Researcher: The target is an autotransporter outer membrane beta-barrel domain-containing protein from Pseudomonas marianensis: MDRGYRNAGDIVRSSGETDVTIIGSKLRFDWLNALTLGSTAFTPYTSVSHVEAKFDGYTETGGGFPVRWNDRTERTTTGRVGTDAVHTLSPTVSLLARLEGVHRFDDKSDGARGELLGLSTFELPGQAYRQNWVRSAVGVEAALGGGVGSVMLNGTSEGGDADYWLALNYKWLL

The starting design is a 79-residue minibinder: MIETSFTFVIPSEDDLEDAADELADDLISRYDPDGTGERLPLLIYTYDSADGILRVRVQFIDSNGKLRSGRVSIEVIIQ

Computed backbone of the complex, before any changes:
Amino acid sequence: MDRGYRNAGDIVRSSGETDVTIIGSKLRFDWLNALTLGSTAFTPYTSVSHVEAKFDGYTETGGGFPVRWNDRTERTTTGRVGTDAVHTLSPTVSLLARLEGVHRFDDKSDGARGELLGLSTFELPGQAYRQNWVRSAVGVEAALGGGVGSVMLNGTSEGGDADYWLALNYKWLL
Amino acid sequence: MIETSFTFVIPSEDDLEDAADELADDLISRYDPDGTGERLPLLIYTYDSADGILRVRVQFIDSNGKLRSGRVSIEVIIQ
């Protein structure tokens, strides 16, 4: 993706040398197996989360115009409505799916502040956030050895264009 | 407390929240294997890029009907 939108993962990757601390809290309510059609069970859910990401300030080195960036904190509050679906293929293998709509209550990021060393201070305005998007996932969960493993293909439209990634997970039951 | 470590790619802050949910469910499944308990709605997580550790706290009612507060941590590597 070649757009410059911001999120915690992108910010951490793109800033490499800047520390970030994230704290999140979430309230989630599930209606477990509210609908079962044959071997497929659906669990609708809703949640609200609030996340604060603090980025440490830093001073660039070298060049003709070094810049000192202040600390900043980005805050987001999001609501989600979606459903999980589990399709049982066998006693040990299930197909998984998720579809979820997301609403971010915040319309723009906090601005950035700093100093052009030896010249002046500055303040940049925040960037607009996408406020509505969809996430989806499909995958497989299977009993493997003494635990459970899964592979999930995830998709999001948060950045405007579709974006995808794979998640692998394995958990021991003991 | 139980700690579990693994590595994955996180393209957004939503993925940290999803990872925190999965860790919470993993922790709960060890104390409520029969599924007769209940996960309470509140999930709290923190991530610090200095050590790359996601820390998760969750409350639940275990299979014996007792309220538990669990903590779990995982190393996260962001690419």
């Amino acid at each position: 993706m070649d757009r410059g939108y911001r999120n915690a993962g992108d910010i951490v990757r793109s800033s490499g040398e800047t520390d970030v601390t994230i704290i999140g809290s979430k309230l989630r309510f599930d209606w477990l197996n509210a609908l079962t059609l044959g071997s497929t069970a659906f669990t609708p859910y809703t949640s609200v989360s609030h996340v604060e990401a603090k980025f440490d300030g830093y001073t660039e080195t070298g060049g003709g115009f070094p810049v000192r960036w202040n600390d900043r904190t980005e805050r987001t509050t999001t609501g989600r409505v979606g459903t999980d679906a589990v399709h049982t293929l066998s006693p040990t293998v299930s197909l998984l799916a998720r579809l979820e709509g997301v609403h971010r209550f915040d319309d723009k990021s906090d601005g950035a502040r700093g100093e052009l060393l030896g010249l002046s201070t500055f303040e940049l305005p925040g960037q607009a956030y996408r406020q509505n998007w969809v996430r989806s996932a499909v995958g497989v969960e299977a009993a493997l050895g003494g635990g459970v493993g899964s592979v999930m293909l995830n998709g999001t439209s948060e950045g405007g264009d579709a974006d995808y990634w794979l998640a692998l997970n394995y958990k021991w039951l003991l | 407390m139980i700690e579990t470590s693994f590595t994955f790619v996180i393209p957004s802050e939503d993925d940290l929240e999803d990872a925190a949910d999965e860790l919470a469910d993993d922790l709960i499944s060890r104390y409520d294997p029969d599924g007769t308990g209940e996960r309470l709605p509140l999930l709290i997580y923190t991530y610090d890029s200095a050590d790359g550790i996601l820390r998760v706290r969750v409350q639940f009612i275990d299979s014996n009907g007792k309220l538990r507060s669990g903590r779990v941590s995982i190393e996260v590597i962001i690419q």

How does it sit?

Modeller: All structures and binding changes here are computed, not measured. The binder's second strand pairs with the target's, joining binder P41, L43, Y45 and Y47 to target R28, K26, G24 and I22 through backbone hydrogen bonds. Acidic residues in and before its first helix form salt bridges with target K26, R28, R80 and R135. This is our first working design.

Researcher: In round one, would F6V, D14E, Y45P and I78L make binding worse or better?

Modeller: Far worse, by prediction, with no reliable pose. Binder Y45 hydrogen-bonds to target G24 through its backbone. Proline lacks an amide hydrogen and may break that pairing, though the other mutations could contribute.

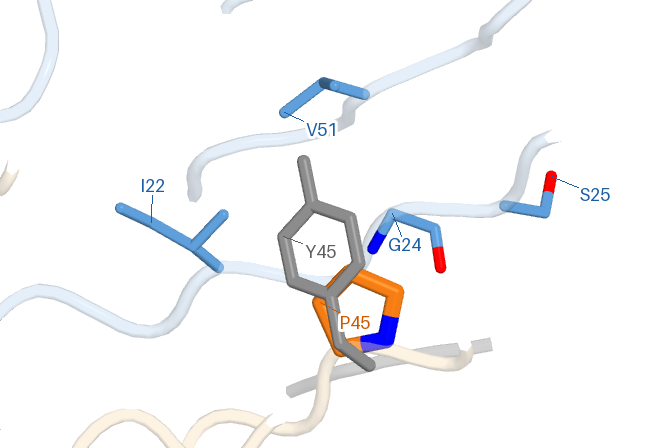
Y45P overlaid on the earlier pose near target I22, G24 and S25, with the old side chain gray, the new orange and target residues blue. These views use one predicted model apiece and draw its polar contacts as dashes; the text goes by what most predictions agree on, which may be fewer bonds.

Researcher: Are P11Y, D14S and Y45S likely to hurt the interaction?

Modeller: Yes, severely, in the prediction, which finds no convincing placement. Binder P11 rests on target W165, and binder D14 bridges target R80 and R135. Serine cannot supply that charge, one possible cause among several.

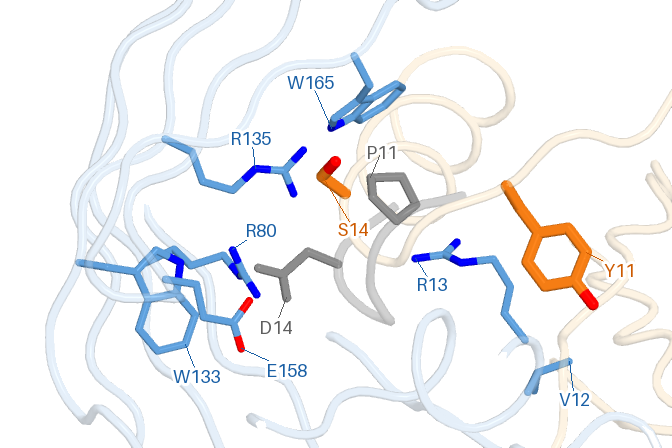
P11Y and D14S overlaid on the earlier pose near target R80, R135 and W165.

Researcher: Weaker or stronger with I10S, E22K, G70I and I78L?

Modeller: Neither, as modelled, so the working design stays. Binder position 22 trades a hydrogen bond to target N169 for a like charge near target K171, and binder 78 leaves target G9 and R13. The pose shifts, perhaps absorbing those costs.

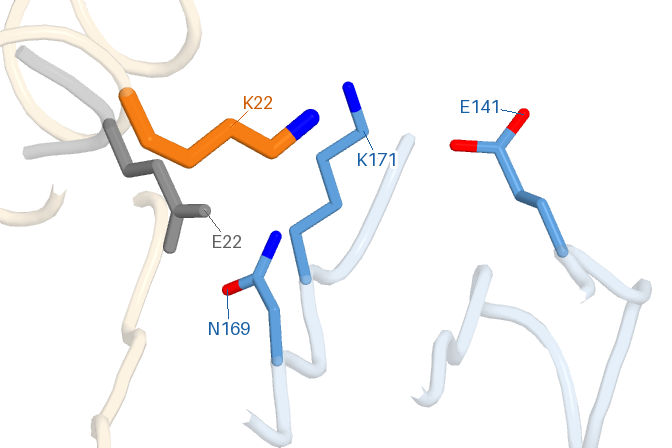
E22K near target E141, N169 and K171.

Researcher: What do F6L, P11A, E17L and R30V do to the interaction?

Modeller: They are predicted to loosen it greatly, leaving the pose uncertain. Binder E17, in the helix, bridges target K26 and hydrogen-bonds to target S49. Leucine can do neither, which may be part of the reason.

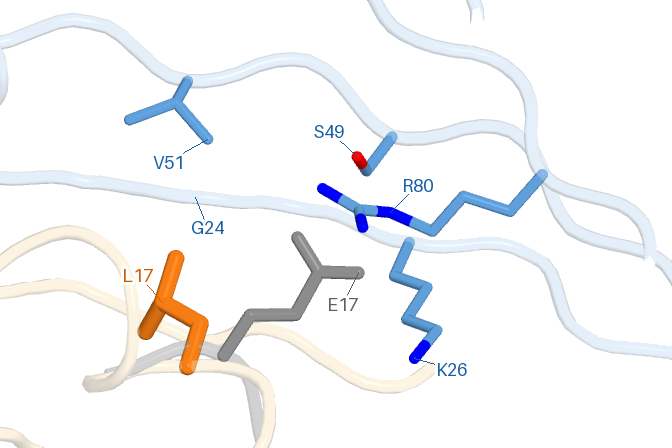
E17L overlaid on the earlier pose near target K26, S49 and R80.

Researcher: Gain, loss or neutral for I10L, D15E and Y45E?

Modeller: A large predicted loss, without a dependable pose. Binder position 15, which bridges target R135, stays acidic. Suspicion falls more on replacing binder Y45, whose ring may cover target G24 better than a charged side chain can.

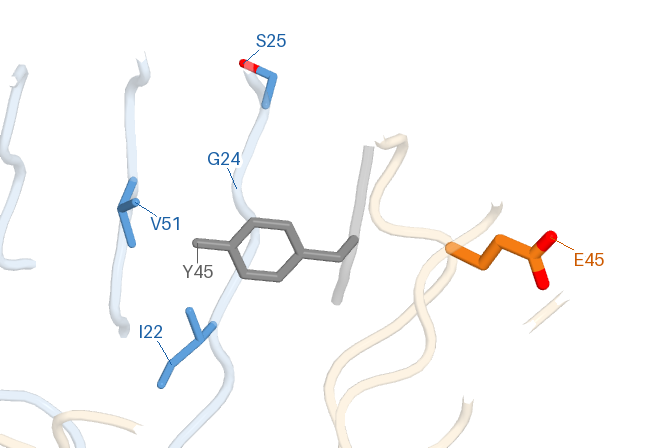
Y45E overlaid on the earlier pose near target I22, G24 and V51.

Researcher: Would P11M, E13I, I44Y and T46L make binding worse or better?

Modeller: Much worse, as computed, and no clear pose emerges. On the pairing strand, binder T46 lies against target I23, while binder I44 grazes target G24 and S25. Larger residues might crowd this edge, but the loop mutations could equally be responsible.

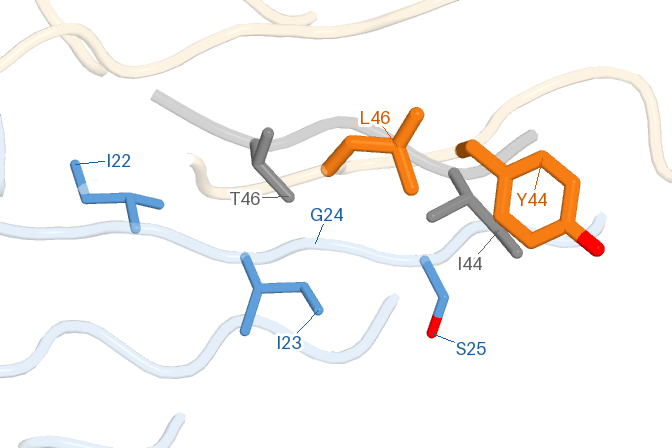
T46L and I44Y overlaid on the earlier pose near target I23, G24 and S25.

Researcher: Are E13N, L42M and D48E likely to hurt?

Modeller: No, predicted binding stays about the same. The strand slides: binder 42 moves from target L27 to F29, and binder E48 reaches target I23. Binder 13 leaves target A8. Replacement backbone bonds may offset the losses, but these mutations are not kept.

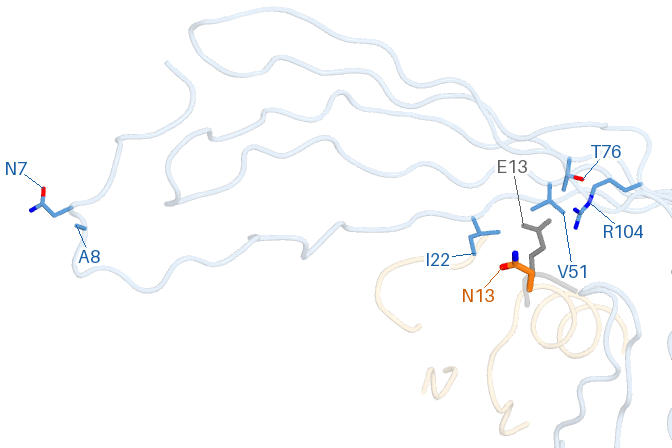
E13N near target N7, A8 and I22.

Researcher: Weaker or stronger with D21Q, L43D, I44Q and Y45T?

Modeller: Far weaker, by prediction, with no trustworthy pose. D21Q removes the charge that pairs with target K26 and R28. Three consecutive strand residues also turn polar, and aspartate suits strands poorly, so both helix and strand contacts may suffer.

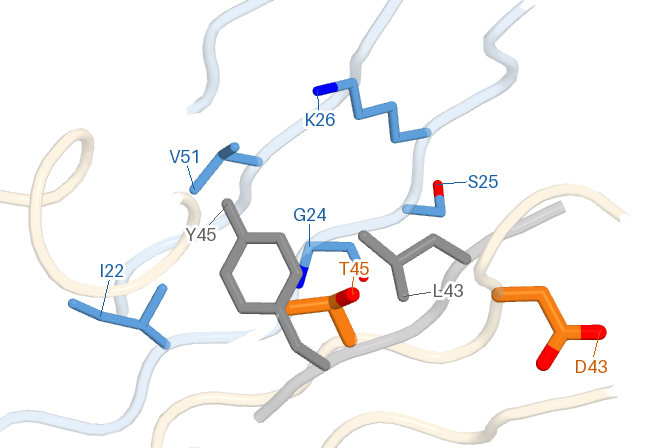
Y45T and L43D overlaid on the earlier pose near target G24, S25 and K26.

Researcher: What do P11T, S12N and Y47Q do?

Modeller: They sharply loosen the modelled interaction, leaving its geometry unresolved. Binder P11 and Y47 rest on target W165 and I22 respectively, and polar replacements plausibly suit those hydrophobic partners less.

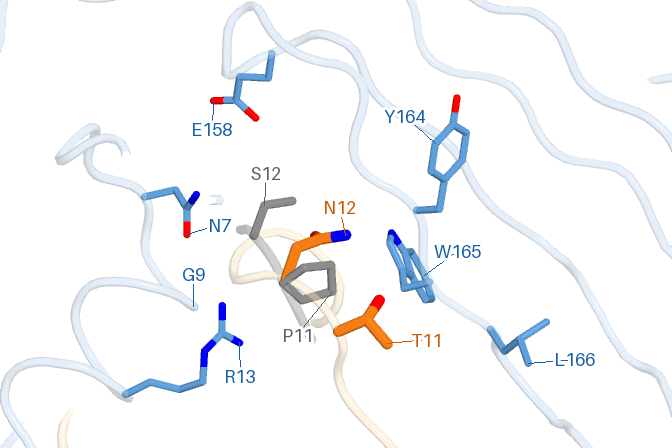
P11T and S12N overlaid on the earlier pose near target N7, E158 and W165.

Researcher: Gain, loss or neutral for V9L, D26A, L42E and Q79D?

Modeller: A heavy predicted loss, with no settled pose. Binder V9, D26 and Q79 only brush the target, whereas binder L42 packs against target L27. Putting a charge beside that leucine may be costly.

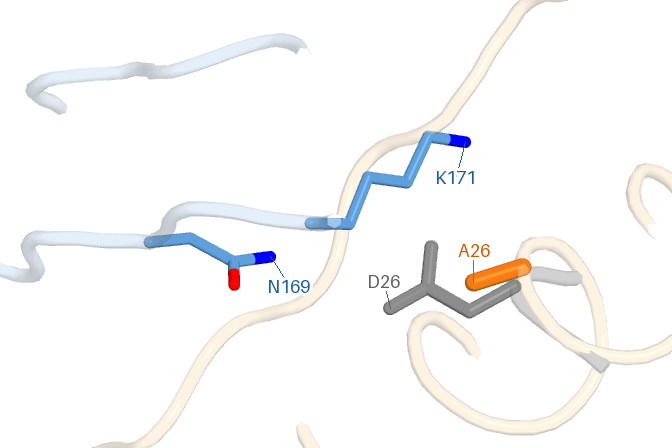
D26A overlaid on the earlier pose near target N169 and K171.

Researcher: Would I10H, P11L and I78Q make binding worse or better?

Modeller: Worse, as predicted. In a shifted pose, binder H10 meets target D19 and T21, and binder L11 leaves target W165 for V20. Binder Q78 loses contact, and binder D14 and D15 lose their bridges to target R135, which may outweigh the additions.

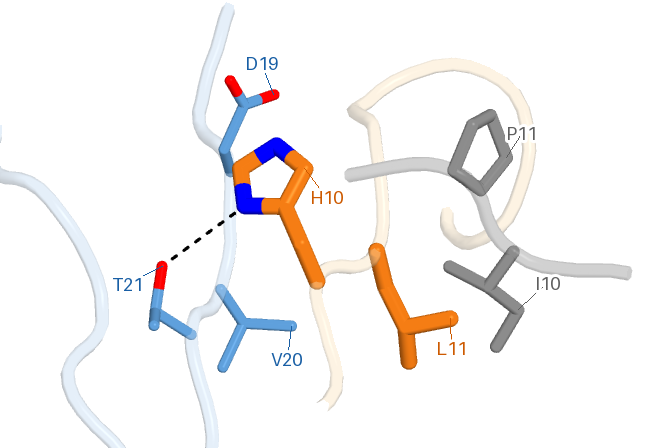
P11L and I10H near target D19, V20 and T21, with the old binder overlaid on the new pose.

Researcher: Are D15P, D18E and P41V likely to hurt?

Modeller: No, they are predicted to help greatly, and this becomes the working design. Binder 15 leaves target R135 and W165 for G9. The longer binder E18 keeps its bridge to target R135 and adds packing, while binder V41 keeps its backbone bond to target R28 and now packs there. As the pose shifts, binder E13 reaches target W133 and W165, and binder D14 loses its bridges. Valine favors strands and proline can suit a helix's start, but no mutation is isolated.

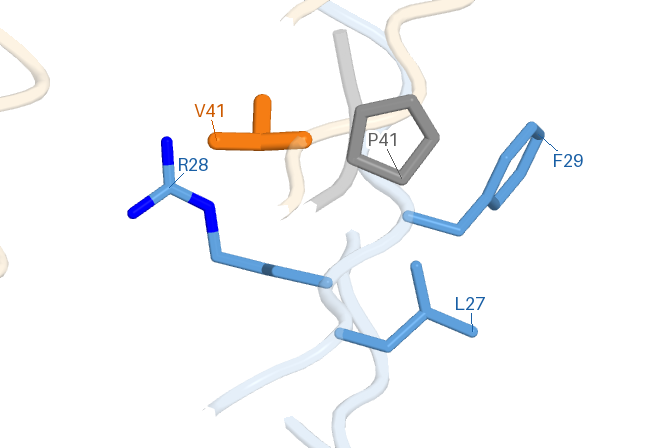
P41V near target L27, R28 and F29.

Researcher: Weaker or stronger when that design takes F6R, P11L and I44F?

Modeller: Neither, by prediction, so they are not kept. Binder R6 gains packing against target K171, and binder 44 sits more fully on target S25. Binder E13 loses its hydrogen bond to target W133, possibly cancelling the benefit.

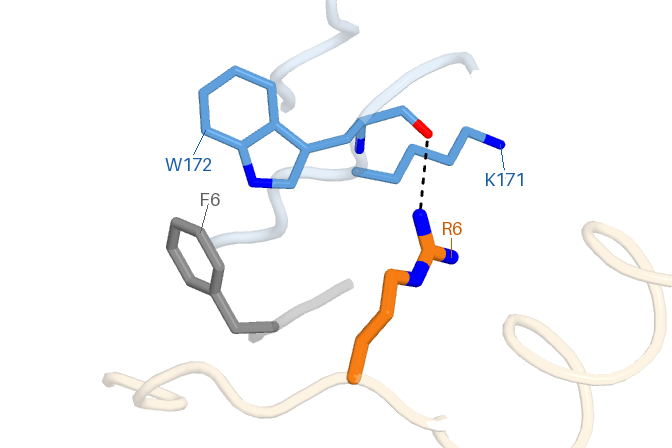
F6R near target K171 and W172, with the old binder overlaid on the new pose.

Researcher: What do I10H, E18D, L43I and I44F do?

Modeller: They tighten the predicted interaction and are carried forward. Binder 10, previously without steady contact, now lies against target W165, and binder F44 against target S25. Binder D18 still bridges target R135, and binder I43 still pairs with target K26. Elsewhere, binder E3 and T4 gain hydrogen bonds to target W172, N169 and Y170, so securing this second edge may explain the gain. I10H and I44F each appear earlier without improvement, suggesting that context matters.

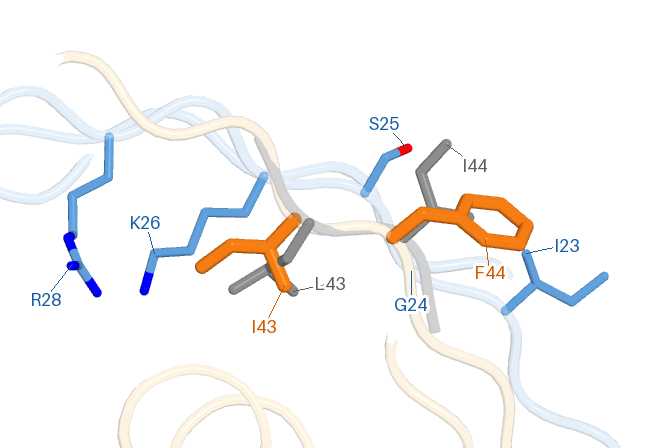
L43I and I44F near target G24, S25 and K26.

Researcher: Gain, loss or neutral for F6Y, H10Y, E13Q and T46M?

Modeller: Neutral, as computed, so the working design stands. Binder 6 and 46 keep their packing, while binder Y10 only skims target W165. Binder 13 loses its bridges to target R80 and R135, but binder D14 picks up the latter, perhaps compensating.

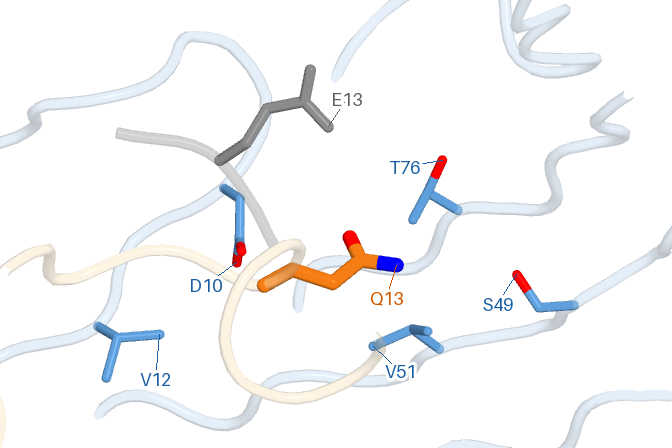
E13Q near target D10 and V51, with the old binder overlaid on the new pose.

Researcher: Would T4L, E13Y and I43E make binding worse or better?

Modeller: Worse, in the prediction, although binder E43 adds a bridge to target R28. Binder Y13 abandons the polar network for a patch around target I22 and V51. Binder L4 loses threonine's hydrogen bonds, and backbone pairing with target L168, Y170 and W172 disappears, plausibly the larger cost.

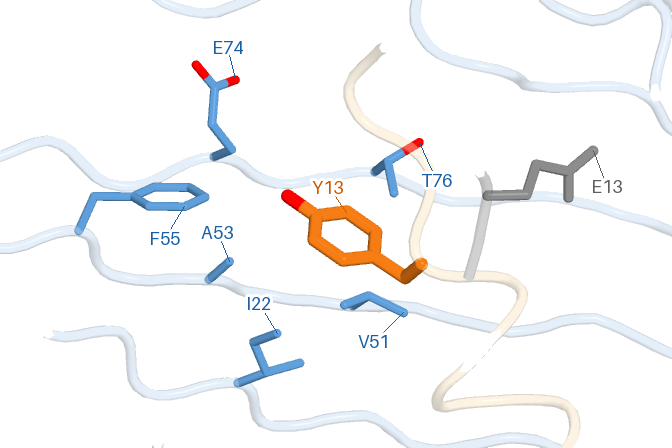
E13Y near target I22, V51, A53 and T76, with the old binder overlaid on the new pose.

Researcher: Are D21W, E22T, G37V and L42D likely to hurt?

Modeller: Yes, badly, by prediction. The binder sits differently, and none of these positions holds a steady contact. Binder 21 and 22 lose their bridges to target K26, R28 and K171, and binder 37 its backbone bond to target L32. Lost charge pairing and reduced loop flexibility may both contribute.

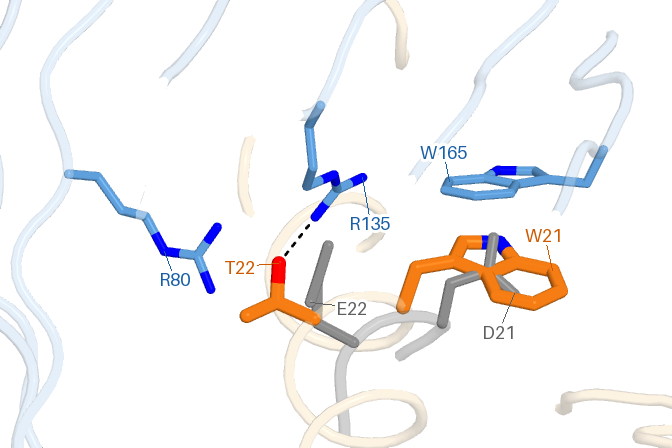
D21W and E22T with target R80, R135 and W165, the old binder overlaid on the new pose.

Researcher: Which design is best overall?

Modeller: The one from round fourteen: MIETSFTFVHPSEDPLEDAADELADDLISRYDPDGTGERLVLIFYTYDSADGILRVRVQFIDSNGKLRSGRVSIEVIIQ

It carries I10H, D15P, P41V, L43I and I44F, with position 18 back to aspartate. It is predicted to bind far better than the start, with a confidently modelled interface.

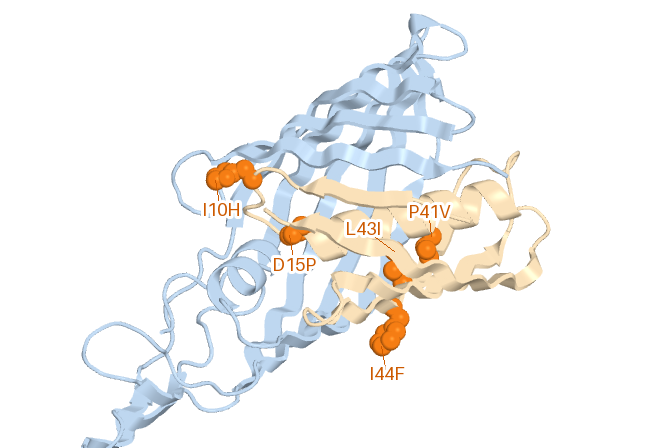
The final complex, with the target pale blue, the binder pale orange and side chains that differ from the start as orange spheres.

Researcher: What does this target want from a binder?

Modeller: The predictions favor backbone pairing along two edges: binder 3 to 9 against target L166 to W172, and binder 37 to 49 against target V20 to L32. They favor a hydrogen-bonding threonine at binder 4, branched hydrophobic residues at 41 and 43, and aromatics at 44, 45 and 47. Between those stretches, binder H10 and P15 supply packing, while acids at binder 13, 17, 18, 21, 22 and 25 meet the target's lysines and arginines, though glutamine is tolerated at 13.

Because mutations come in groups, the cautions are inferences: avoid replacing binder Y45 or Y47 with polar residues, putting proline in mid-strand, placing an acid at binder 42, or removing the charge from binder E17 or D21.